Researcher: The target is SH3 domain-binding glutamic acid-rich-like protein 3, and the site is a mostly helical surface rich in acidic side chains. The binder is an antibody Fv, numbered sequentially along each chain.

Target: MSGLRVYSTSVTGSREIKSQQSEVTRILDGKRIQYQLVDISQDNALRDEMRTLAGNPKATPPQIVNGDHYCGDYELFVEAVEQNTLQEFLKLA

Starting design: VH: QVQLQQSGPELEKPGASVKISCKASGYTFTFLIINWVKQSHGKSLEWIGLIILEDGETSYNQKFRGKATLTVDKSSSTAYMDLLSLTSEDSAVYFCARSYGIRSRFSYWGSGTPVTVSS VL: DIELTQSPAIMSASPGEKVTMTCSASSSDLRIHWYQQKSGTSPKRWIYDTSNLASGVPGRFSGSGSGNSYSLTISSVEAEDDATYYCQQSDELPATFGSGTKVEIK

Backbone model:
């Protein structure tokens, strides 16, 4: 059972955020892993939710969670891919 | 495995220039930032600047503008730093370090390139 | 530029002792990262975002702090902990580092 969510923003001037969130979704799509994309640009409550789950009041997208479990940020996601531990990172196994 | 391979030690005269390389390997991601750090006398660490590997955009510490120039060869995944108009104060070990964000922690560090400037 | 002040500059400890070093910042509410550097080697990521251990870092290490004051603690030092530890902030450019705390194990 997957409650996997990727917090993202459709409105950003940050090329960094744009590139990172695209890379996360591209990798998840390529591995056929289902997830919900949560767009924080439309609602400050979603941004606050993301930051609360991350335990970081300055957190920016992308942030990856599964249910109430915080999986990590972009760097931790990339590390999990590089080490072939993505399933564990996403709490899918 | 991610590795940052730096070019070897340099010995130069005052007024010369040197080009240091940092080759990134063992990853498949497109968004990657290479930071450069100066370590003087085995102690103080100073951030020189960063370059985005994908497109070569840079951000410099104002202290190093005019001293350091950062470039990248995307096809070989290699970042370069040119140090210009060398003086004895440029003698240091220079590190490259990977990050995935402009305002992010450094994940991996290169082995370091010693530069010695003597007359 | 955000200034980070580390103290002490040097400390000695015997195996099994608890040690704590501090990093004081000129600005508040930073994410502080820590790096371990052994003599003649490159820094290694050690603690990130104030309190998270990097992969492979022994559990005897911990990081904490808020506001302007941050610390790294080793609950029971071991011989391999002999190194210099640097704090860093990257929340504002230029990224800046503390001057380091050298831990010498006797």

Modeller: Every structure and outcome here is a computational prediction, with no assay behind it. I label binder residues heavy or light; unlabelled residues are the target's. Each variant is built on the incumbent, the best design so far.

Researcher: Sort heavy F31D with heavy S104N into one of three bins: stronger binder, weaker binder, or no change.

Modeller: No change is predicted, so the starting design stays. In CDR-H1, heavy D31 trades the ring's packing against E16 and S19 for a hydrogen bond to Y74. Heavy position 104 has no stable contact either way, and gains and losses elsewhere may cancel.

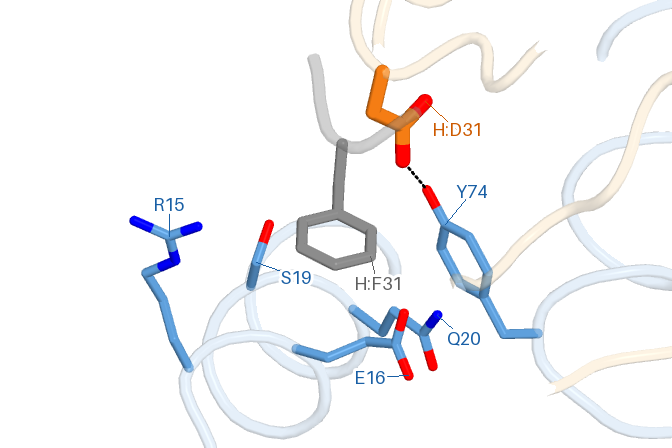
Heavy F31D near E16, S19 and Y74, with the old side chain gray, the new one orange and target residues blue. Each close-up shows one of several predicted models, with close polar atoms joined by dashes; the text counts only contacts that most of the models share.

Researcher: I need a binder at least as good as the incumbent. Does heavy T30D with heavy E57Y clear that bar?

Modeller: No, it is predicted to fall short. Heavy T30 hydrogen-bonds to E23; aspartate makes a backbone bond but brings like charges together. In CDR-H2, heavy Y57 still rests against R15 but loses the salt bridge. Either electrostatic cost could matter.

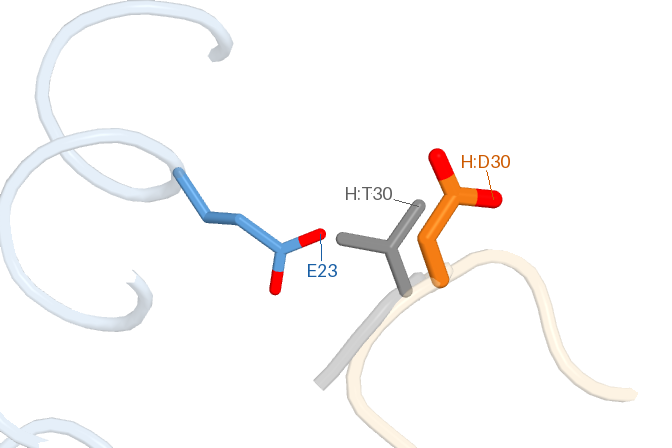
Heavy T30D beside E23.

Researcher: Is heavy Y27H with heavy Y100F likely to strengthen binding?

Modeller: No, the prediction is neutral. In CDR-H3, heavy F100 still lies against Y74, E75 and V78, and the lost hydroxyl's bond to E82 seems dispensable. Heavy position 27 only grazes E82 either way.

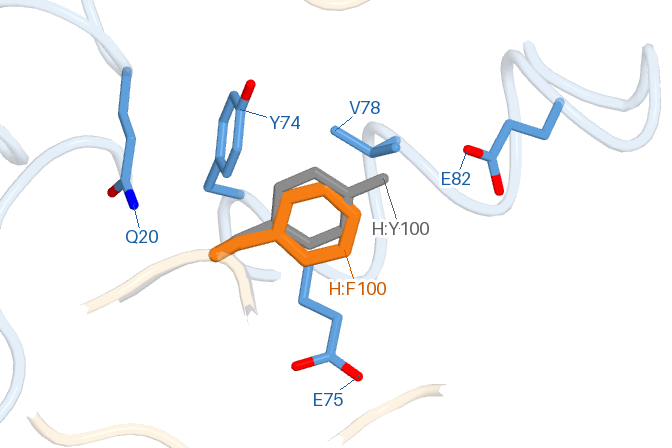
Heavy Y100F among Y74, E75, V78 and E82.

Researcher: Stronger, weaker or unchanged: where does heavy F31S with heavy I102K belong?

Modeller: Stronger, by prediction, and it becomes the incumbent. Heavy S31 leaves E16 and S19 to touch and hydrogen-bond Y74. Heavy K102 keeps the backbone bond to E16, and its positive charge may suit that acidic neighbour. Light R31 also gains contact with N56. Neither edit can take sole credit.

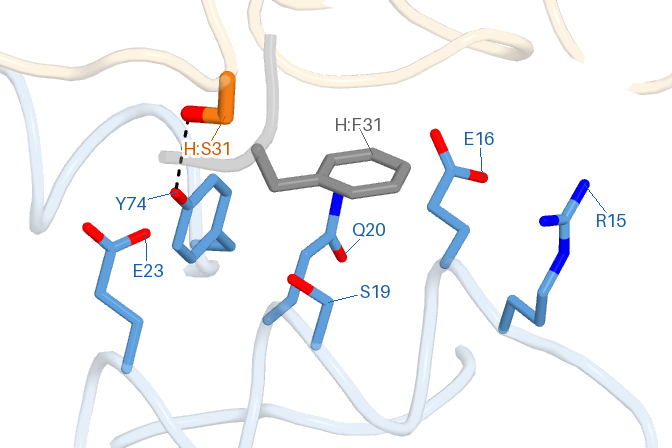
Heavy F31S near E16, S19 and Y74.

Researcher: Does heavy E57D with heavy Y100R at least match this incumbent?

Modeller: No, it is predicted to fall far short. In the incumbent, heavy E57 pairs with R15, and heavy Y100 lies against Y74, E75 and V78. The variant has no reliable modelled placement, so its contacts cannot explain the drop.

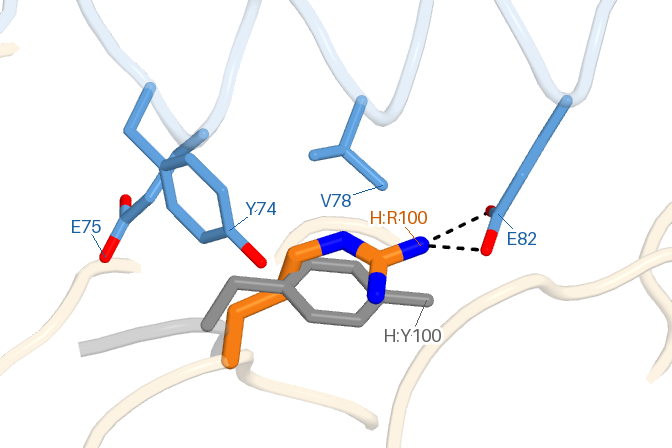
Heavy Y100R with Y74, E75, V78 and E82.

Researcher: Are heavy K102P and light D91Y likely to improve binding?

Modeller: No, they are expected to weaken it greatly. Proline, which has no backbone NH, touches E16 but loses the hydrogen bond. In CDR-L3, light Y91 gives up the salt bridge to K58. Heavy Y100 also loses its bond to Q20, and heavy R105 its bridge to D73, suggesting a wider disturbance of CDR-H3.

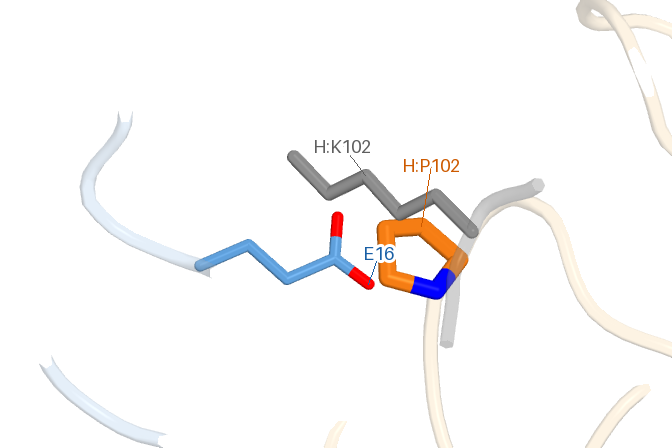
Heavy K102P beside E16.

Researcher: Which bin fits heavy R105W with light S28D?

Modeller: A much weaker predicted binder. Heavy R105, in CDR-H3, bridges both D73 and E75, whereas tryptophan merely leans on E75. Light position 28 stays marginal to K58, so the lost charge pairing is the likelier cause.

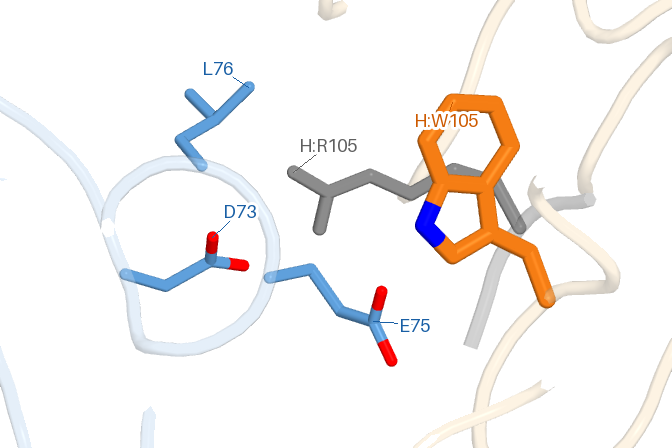
Heavy R105W near D73, E75 and L76.

Researcher: Is heavy S104R with heavy R105N at least as good as the incumbent?

Modeller: No, it is computed to be far worse. Heavy R104 replaces a hydrogen bond to E75 with bridges to D73 and E75, while heavy N105 only hydrogen-bonds E75. Light-chain contacts with N56 and K58 disappear. Apparently the arginine's position matters as well as its charge.

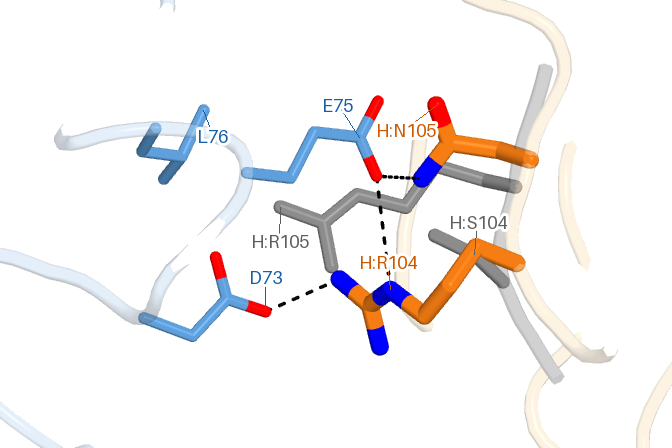
Heavy R105N and heavy S104R near D73, E75 and L76.

Researcher: Would heavy G101H with light Y48V strengthen binding?

Modeller: No, a large loss is predicted. Light Y48, a framework residue, rests on L76, and the shorter valine loses that contact. Heavy position 101 still just skims E16 and Q20, but replacing glycine may strain the loop: neighbouring heavy Y100 loses its bond to E82, and CDR-H1 contacts shift.

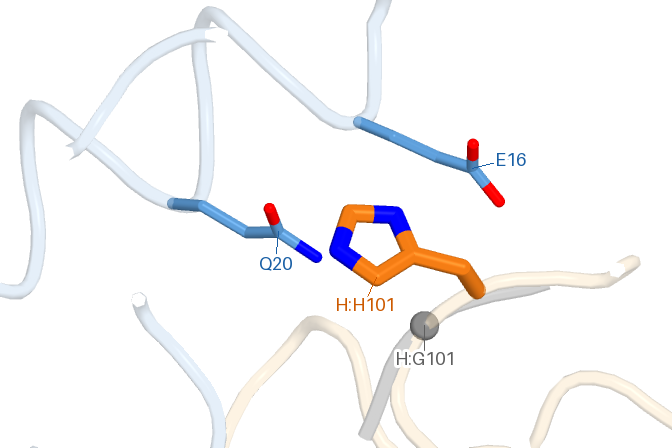
Heavy G101H near E16 and Q20.

Researcher: How would you sort heavy R105Y with light L30P?

Modeller: As much weaker in the prediction. Tyrosine touches E75 but cannot replace arginine's two salt bridges. In CDR-L1, light position 30 hardly meets K58 either way, though proline may reshape the loop, since light R31 leaves N56.

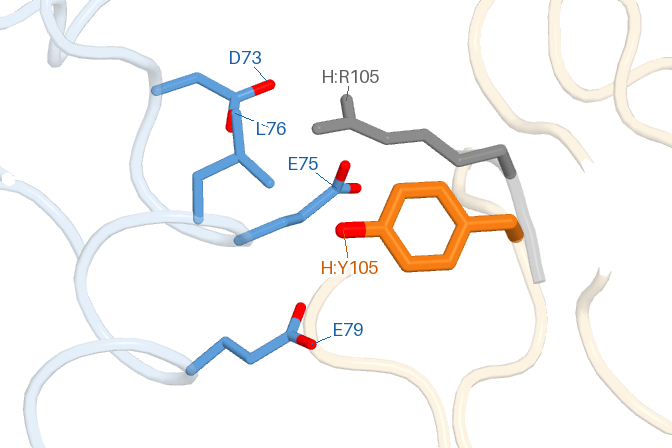
Heavy R105Y near D73, E75, L76 and E79.

Researcher: Does heavy I33L with heavy R105Y meet the incumbent's standard?

Modeller: No, it is predicted to miss widely, and no dependable bound arrangement emerges. Heavy I33 only brushes E16 in the incumbent, so I suspect the missing arginine again, without new contacts to confirm it.

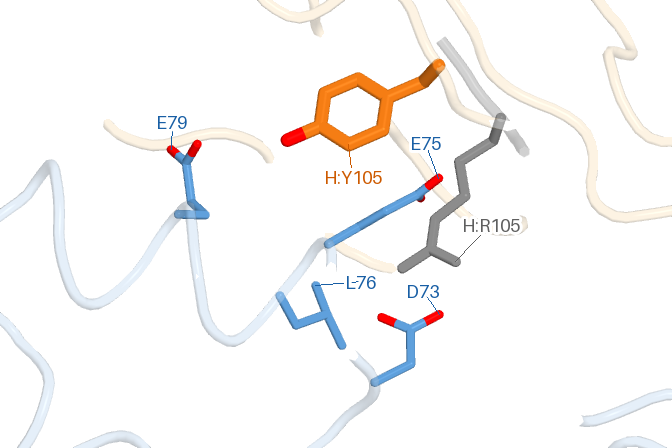
Heavy R105Y with D73, E75, L76 and E79.

Researcher: Is heavy R105E with light S28N likely to tighten binding?

Modeller: No, modelled binding is far weaker. The placement is too uncertain to read contacts from. Light S28 is peripheral in the incumbent, while a glutamate replacing the arginine would plausibly repel D73 and E75.

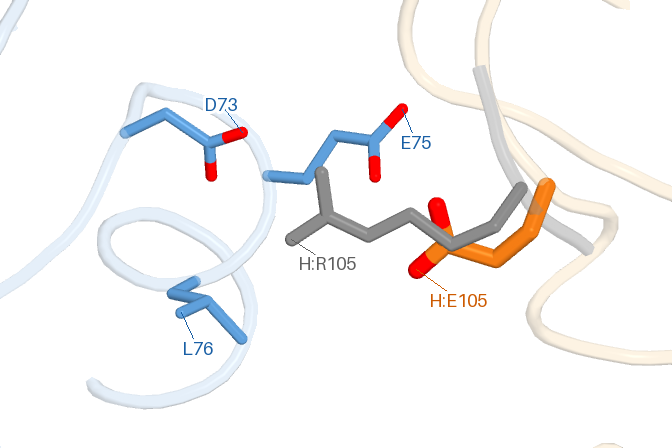
Heavy R105E with D73, E75 and L76.

Researcher: Stronger, weaker or no change for heavy S31F with heavy S107A?

Modeller: Stronger, as computed, making this the incumbent. The restored heavy F31 only skims S19 and Y74, and the edits remove serine hydrogen bonds to Y74 and E75. Heavy E57 also loses R15. However, heavy R105 gains packing against L76, and light D49 no longer sits close to the similarly charged D73. Those shifts may help, but the contacts explain the gain poorly.

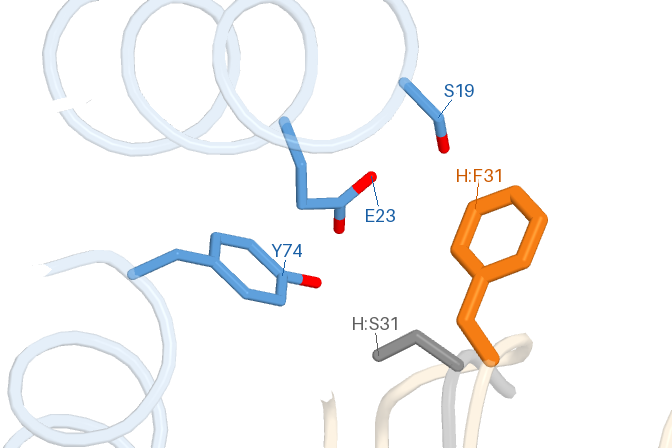
Heavy S31F near S19, E23 and Y74.

Researcher: Does heavy F31I with heavy K102I clear the new bar?

Modeller: No, it is predicted to fall far below it. Heavy I31 remains marginal and heavy I102 keeps the backbone bond to E16, while heavy R105 leaves L76. Such small contact changes hardly explain the drop; losing the positive charge near E16 may contribute.

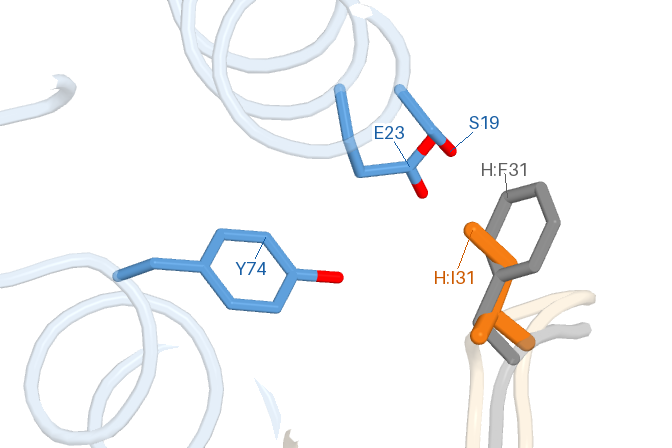
Heavy F31I near S19, E23 and Y74.

Researcher: Is heavy Y27K with heavy Y100S likely to strengthen binding?

Modeller: Yes, that is the prediction, and it becomes the incumbent. Heavy S100 gives up tyrosine's contacts with V78 and E82, keeps Y74, and makes backbone hydrogen bonds with Q20 and E75. Heavy K27 scarcely reaches V81 and E82, though its charge suits the area. Heavy T30, heavy F31 and heavy D55 gain contacts with E23, S19 and R15 respectively. A smaller residue may let the loops settle closer, but the edits are not separated.

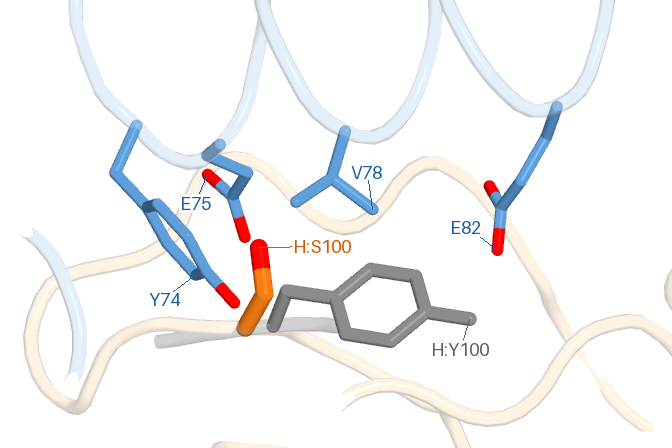
Heavy Y100S among Y74, E75, V78 and E82.

Researcher: Which bin takes heavy T30S with light L30P?

Modeller: No change is expected, so the incumbent stays. Serine retains threonine's hydroxyl and its hydrogen bonding to E23, adding some packing. Light P30 loses only a glancing contact with K58.

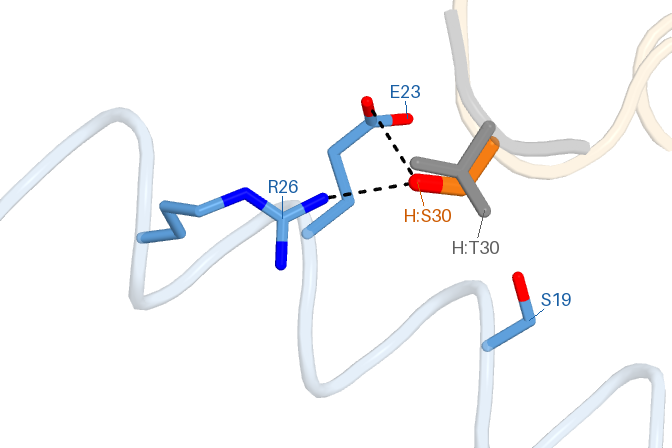
Heavy T30S near S19, E23 and R26.

Researcher: Does heavy F29S with heavy F31D hold level with the incumbent?

Modeller: No, it is predicted to fall far behind. Heavy F29 nestles among E23, I27, V78, V81 and E82, a partly hydrophobic patch that serine hardly reaches. Heavy D31 loses the packing against E16 and S19. Since an earlier variant tolerates that aspartate, losing heavy F29 probably matters more.

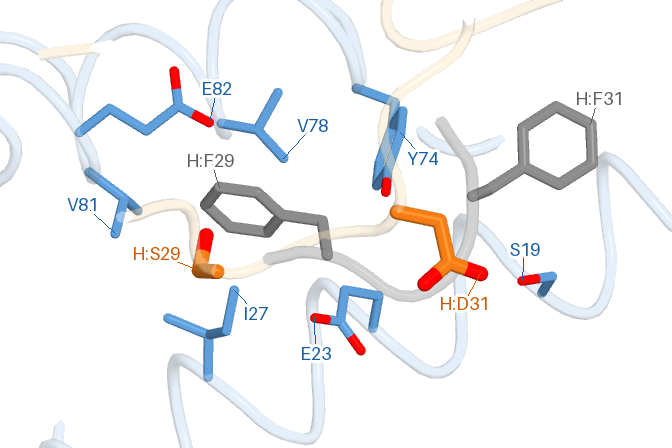
Heavy F29S and heavy F31D near S19, E23, I27, V78, V81 and E82.

Researcher: Which design is best overall?

Modeller: The one carrying heavy Y27K, heavy Y100S, heavy I102K and heavy S107A. It is predicted to bind far better than the start, with a confidently modelled interface.

Final design: VH: QVQLQQSGPELEKPGASVKISCKASGKTFTFLIINWVKQSHGKSLEWIGLIILEDGETSYNQKFRGKATLTVDKSSSTAYMDLLSLTSEDSAVYFCARSSGKRSRFAYWGSGTPVTVSS VL: DIELTQSPAIMSASPGEKVTMTCSASSSDLRIHWYQQKSGTSPKRWIYDTSNLASGVPGRFSGSGSGNSYSLTISSVEAEDDATYYCQQSDELPATFGSGTKVEIK

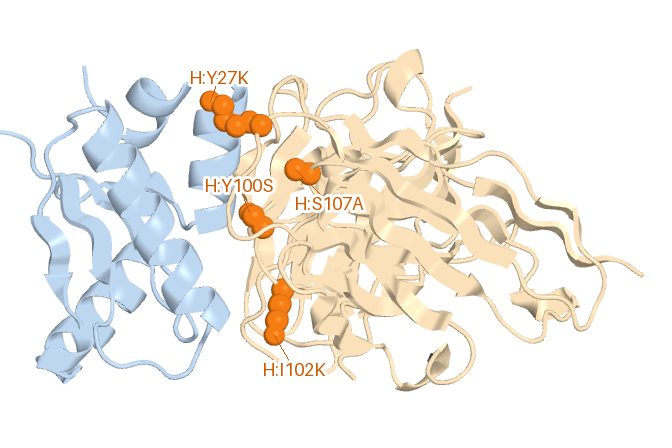
The final complex, with the target pale blue, the binder pale orange and side chains that differ from the start as orange spheres.

Researcher: What does this target want from a binder?

Modeller: The predictions favor positive charges facing its acids, especially arginine at heavy 105 against D73 and E75. Heavy R98 pairs with E82, light R45 with E79, and heavy K102 lies against E16. Binder acids belong opposite basic residues, as with heavy D55 at R15 and light D91 at K58.

They also favor aromatic packing from heavy F29 against I27, V78 and V81, and from light Y48 against L76. A small hydroxyl side chain suits heavy 30, and serine is enough at heavy 100.

Because the edits come in pairs, individual preferences remain inferences. On that basis, avoid replacing or moving heavy R105, shrinking heavy F29, putting an acid beside E23, or introducing bulk at heavy 101 or proline at heavy 102.